# A helical minibinder against a Devosia HPt domain

The starting design is an 86-residue minibinder that lays its first two helices against a largely helical surface of an HPt domain-containing protein from an unclassified Devosia. Nothing here has been assayed: all structures and effects on binding are computed predictions.

Target sequence: MDHLDQQSLGDPGLRDEVLRLYAQMSGVYLTRIEESTSIPLLLEHLHTLKSAAAGIGAWGVRDLARRAEDALRAGEPVNPEHIQDIAAAVADCQAFITELLSAEE

Starting design: SEEEELIARIERILAGLGNLIDRLDAMAREHPDDPEVTREVNDPLDTVELILDFVGDKLASASADVSELLRILDYLRSRVKDIKAQ

On binder helix 1, I13, L17 and L20 meet a nonpolar strip formed by target L9, L14, V18 and L21, while binder R9 and R12 make salt bridges to target E17. On helix 2, binder L50 and I51 lie over target G55, and F54 rests against target L21, Y22 and A52. Farther along, binder D57 makes polar contacts with target Y29 and R32, and binder K58 leans on target M25.

Each design makes one replacement in the baseline, the best binder so far, and is judged against it.

## 1. S61E

Checked in silico, S61E looks about even with the baseline, and it is not kept. Binder S61, on helix 2, has no lasting contact with the target, whereas the longer glutamate forms a salt bridge with target R32. The pairing may only just repay the cost of drawing charged groups away from water.

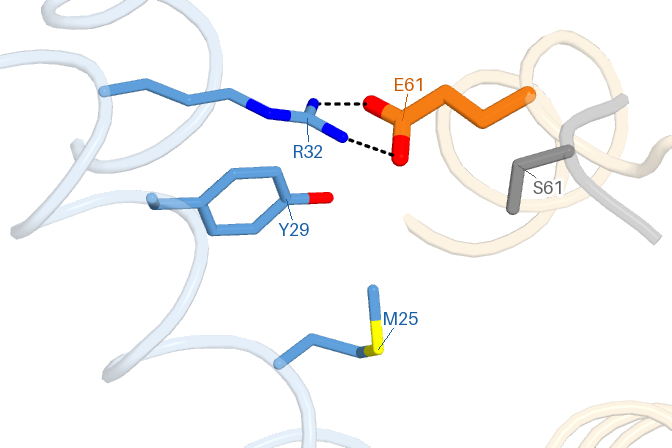
S61E near target M25, Y29 and R32, with the old side chain in gray, the new one in orange and target residues in blue. Here and below, any dashes link polar atoms that lie close in one sampled model; the description keeps to bonds found in a majority of the models.

## 2. S63P

Introducing S63P leaves predicted affinity essentially unchanged, so the baseline stands. The position lies in a binder loop, where neither serine nor proline engages the target. Proline restricts the backbone, which this loop appears to tolerate without benefit.

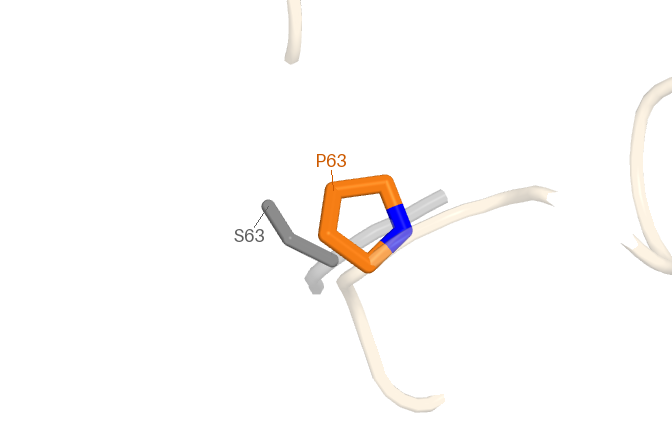
S63P, with no target residue near enough to be drawn.

## 3. R23M

Carrying R23M, the binder is expected to attach far less firmly. Binder R23, on helix 1, only grazes target L9 and G10, yet the methionine variant cannot be placed reliably on the target. Such faint contacts do not explain so large a loss. Arginine stays.

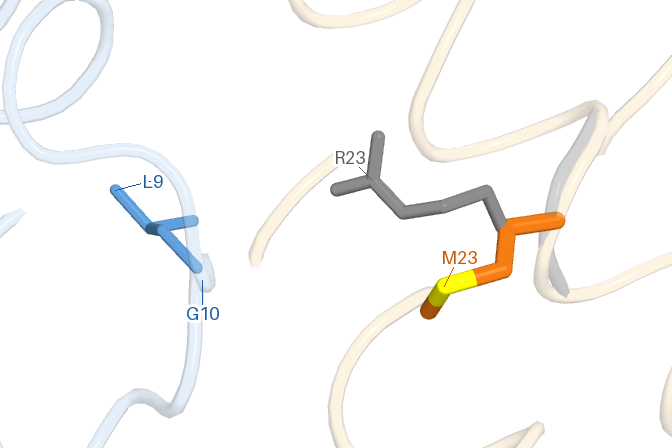
R23M laid onto the baseline pose, beside target L9 and G10.

## 4. L17Q

Swap in L17Q and the modelled binder ends up much weaker. The leucine, on helix 1, sits against target L14; with glutamine, no dependable binding arrangement emerges. A polar amide is probably a poor partner for that hydrocarbon surface, and leucine is retained.

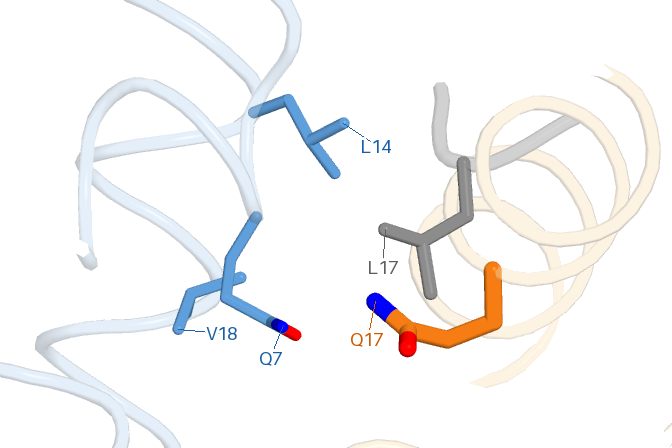
L17Q with target Q7, L14 and V18.

## 5. D57I

If D57I is made, predicted binding stays about where it was. On helix 2, the aspartate hydrogen-bonds to target Y29 and pairs with the charge of target R32. Isoleucine gives up both and settles against target T48, so new packing may offset the lost polar contacts. The replacement is not carried forward.

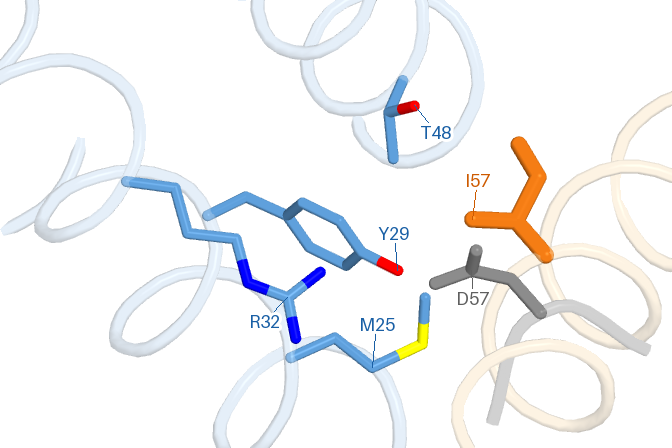
D57I among target M25, Y29, R32 and T48.

## 6. F54A

F54A rates as a heavy loss for predicted binding and is dropped. The binder's phenyl ring covers target L21, Y22 and A52, and without it the binder's placement becomes uncertain. Alanine's methyl group is presumably too small to fill the space.

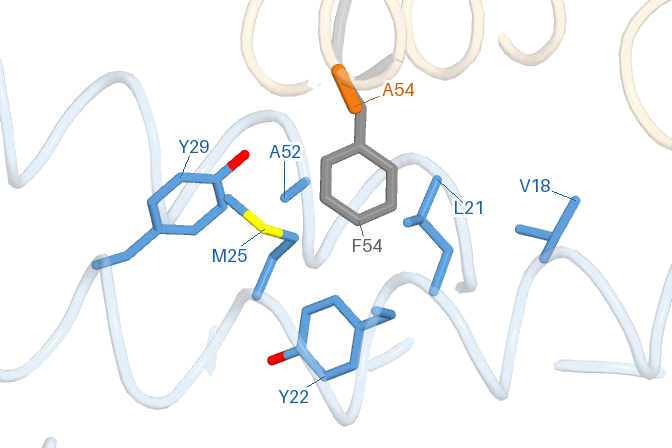
F54A superimposed on the baseline pose, with target V18, L21, Y22, M25, Y29 and A52.

## 7. R12M

Evaluated by computation, R12M looks like a downgrade. Binder R12, on helix 1, lies along target E17 and forms a salt bridge with it, while the variant yields no trustworthy complex. Methionine is long and flexible but neutral, which suggests that the charge matters. The baseline keeps R12.

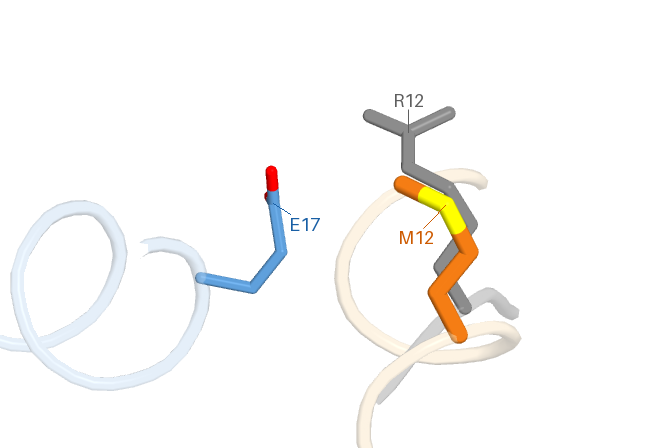
R12M opposite target E17.

## 8. I13H

Introducing I13H sharply decreases predicted affinity. From helix 1, the isoleucine nestles among target L14, E17, V18 and L21; the histidine variant has no well-defined place on the target. A flat, polar ring likely suits this mostly aliphatic patch in neither shape nor chemistry, and isoleucine remains.

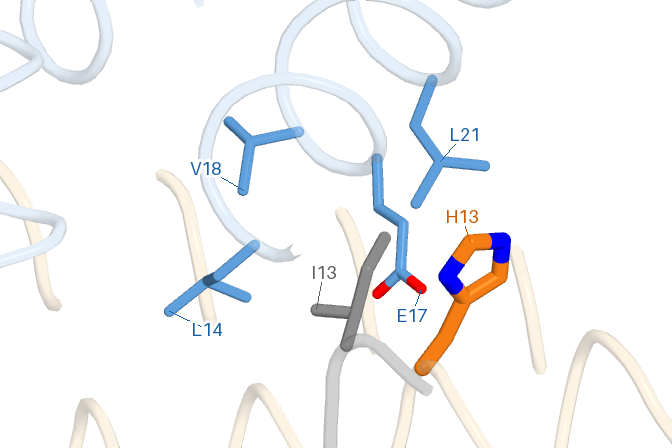
I13H among target L14, E17, V18 and L21.

## 9. L6K

With L6K, the binder is predicted to attach far more firmly. Binder L6, early in helix 1, merely brushes target L21 and Q24, and lysine makes no persistent contact at all. Elsewhere, target L21 exchanges packing partners, losing binder R9 and gaining binder K58.

The benefit may be indirect, arising from a shift in how the helices sit or from placing a polar residue at the rim, but the contacts alone do not account for its size. This design becomes the baseline.

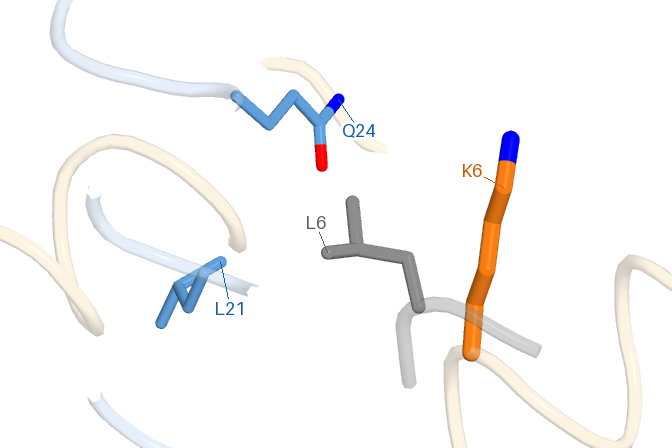
L6K near target L21 and Q24.

## 10. D57T

Swap D57T into the new baseline and the predicted result is a much weaker binder. Here the aspartate both hydrogen-bonds to target Y29 and rests against it, whereas threonine only skims target M25, Y29 and T48. Binder F54 also changes partners, gaining target M25 but losing target Y29 and I56. A loosened hold on that tyrosine plausibly underlies the loss, and D57 is kept.

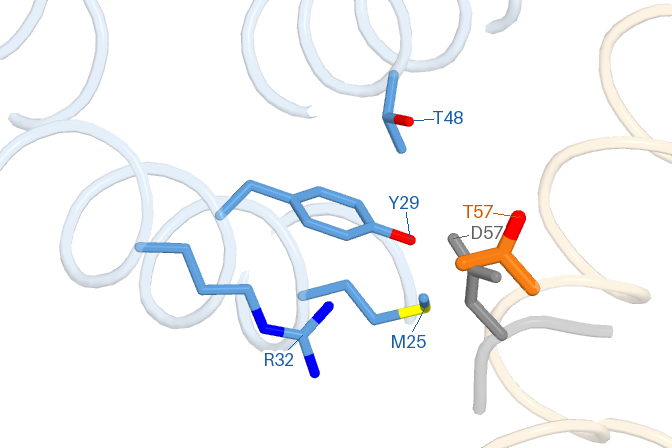
D57T with target M25, Y29, R32 and T48.

## 11. R23H

If binder R23 becomes histidine, computed binding falls steeply. The arginine has only a glancing contact with target L9, but the variant's binding geometry is unresolved, as it is with methionine. Arginine's charge or reach may matter in a way that direct contacts do not reveal. The baseline is unchanged.

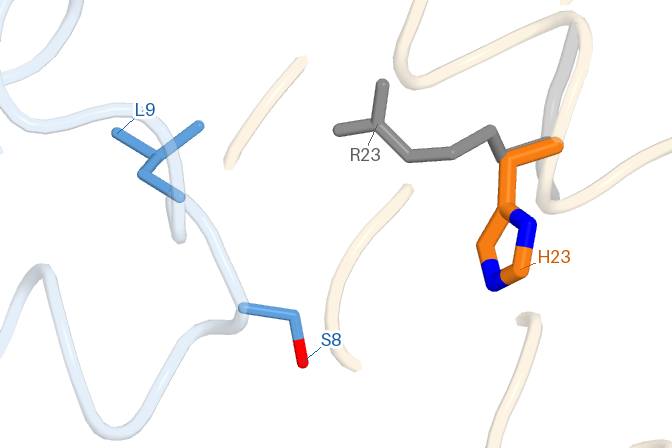
R23H beside target S8 and L9.

## 12. D43L

D43L counts as a major setback for predicted binding and is set aside. Neither aspartate nor leucine at this helix 2 position holds a contact with the target, so the interface offers no explanation. An effect on the binder's own surface charge or stability is possible.

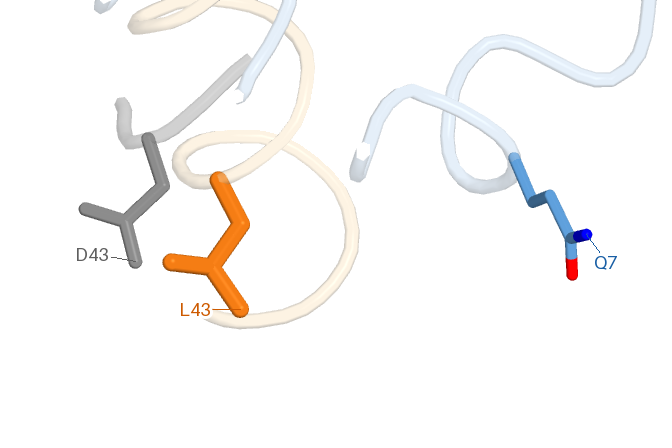
D43L near target Q7.

## 13. D57I with L6K present

Checked in silico on this baseline, D57I looks like a severe downgrade, and aspartate stays. The replacement removes the side chain that bonds to and lies against target Y29, and the complex can no longer be modelled with confidence. The same replacement is neutral in design 5, which suggests that the binder depends more on this contact once it carries L6K.

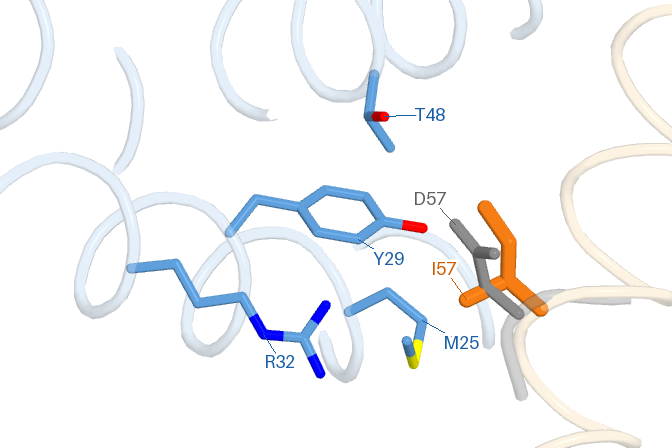
D57I in the L6K background, with target M25, Y29, R32 and T48.

## 14. S61E with L6K present

Introducing S61E now increases predicted affinity, making L6K/S61E the baseline. Serine still does not engage the target, while glutamate lightly touches target Q24, M25, V28 and R32, without the salt bridge of design 1. Extra reach or a loose attraction to target R32 may help, although these slight contacts do not settle why the outcome differs.

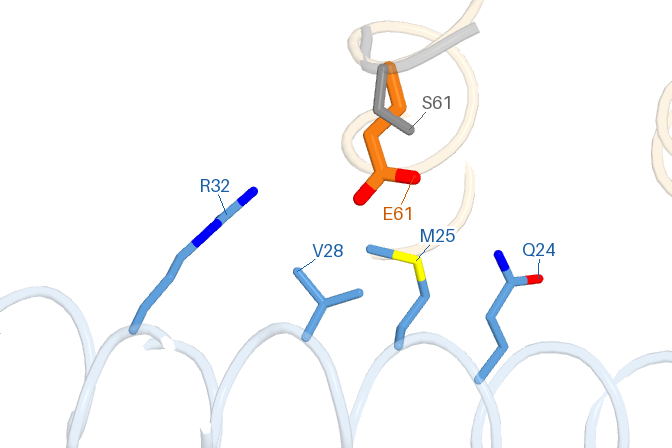
S61E in the L6K background, with target Q24, M25, V28 and R32.

## 15. L17W

Carrying L17W, the binder is expected to hold on far less firmly. Leucine fits against target L14, but tryptophan leaves the binding mode in doubt, probably because the indole is too bulky. Together with L17Q, this implies that the position needs both nonpolar character and moderate size. Leucine stays.

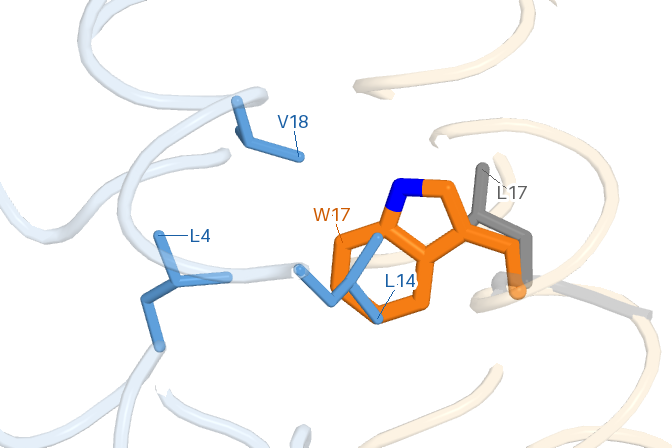
L17W overlaid on the baseline pose, with target L4, L14 and V18.

## 16. F54M

Swap in F54M and the modelled binder ends up stronger, so the replacement is kept. In the baseline, phenylalanine contacts target V18, L21, Y22, Y29, A52 and I56; methionine concentrates on target L21, Y22 and M25. Binder R9 also stops packing against target E17, though their salt bridge remains, and binder I10 and V55 lose their packing with target L21.

The gain therefore comes despite a narrower spread of contacts. A flexible thioether chain may fit this patch more comfortably than a rigid ring, while supplying the bulk that alanine lacks.

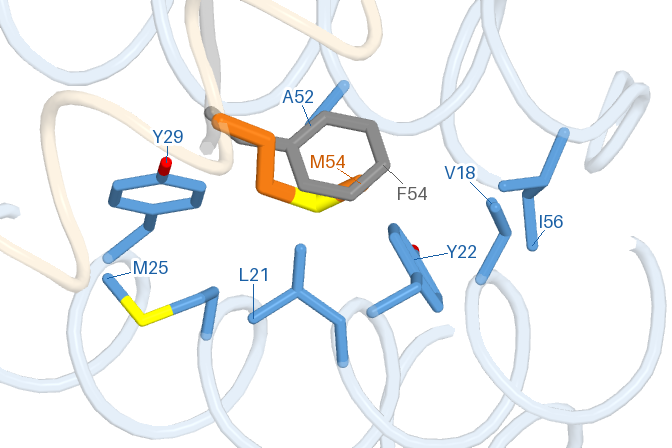
F54M among target V18, L21, Y22, M25, Y29, A52 and I56.

## The final design and what the target wants

The best design overall is L6K/F54M/S61E. It is predicted to bind far better than the start, and its interface is modelled with confidence.

Final sequence: SEEEEKIARIERILAGLGNLIDRLDAMAREHPDDPEVTREVNDPLDTVELILDMVGDKLAEASADVSELLRILDYLRSRVKDIKAQ

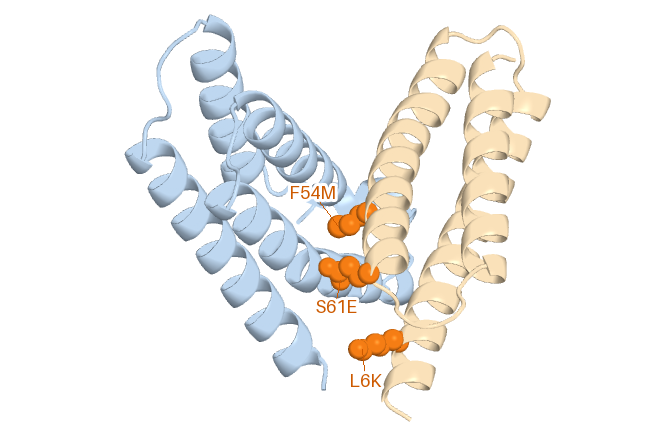
The final complex, with the target in pale blue, the binder in pale orange and the side chains changed by L6K/F54M/S61E as orange spheres.

The predictions favor a nonpolar center built from medium-sized side chains. Binder I13 and L17 cover target L14, V18 and L21, and binder position 54 meets target L21, Y22 and M25, where methionine does better than phenylalanine. Binder L20, L50 and I51 extend this surface, although they are not varied here.

Around that center, the predictions favor polar and charged residues: binder R12 paired with target E17, and binder D57 hydrogen-bonded to target Y29. The final model adds hydrogen bonds from binder T47 to target H3 and from binder K58 to target Q24, whose value is untested. At the binder's rim, lysine is preferred at position 6 and, once it is present, glutamate at 61. Binder R23 and D43 are best retained despite having little or no direct contact.

The predictions disfavor polar replacements at binder positions 13 and 17, a bulky ring at 17, a very small side chain at 54 and loss of the charge at 12. With K6 in place, they also disfavor threonine or isoleucine at 57, so a replacement that is neutral in one background needs judging afresh in another.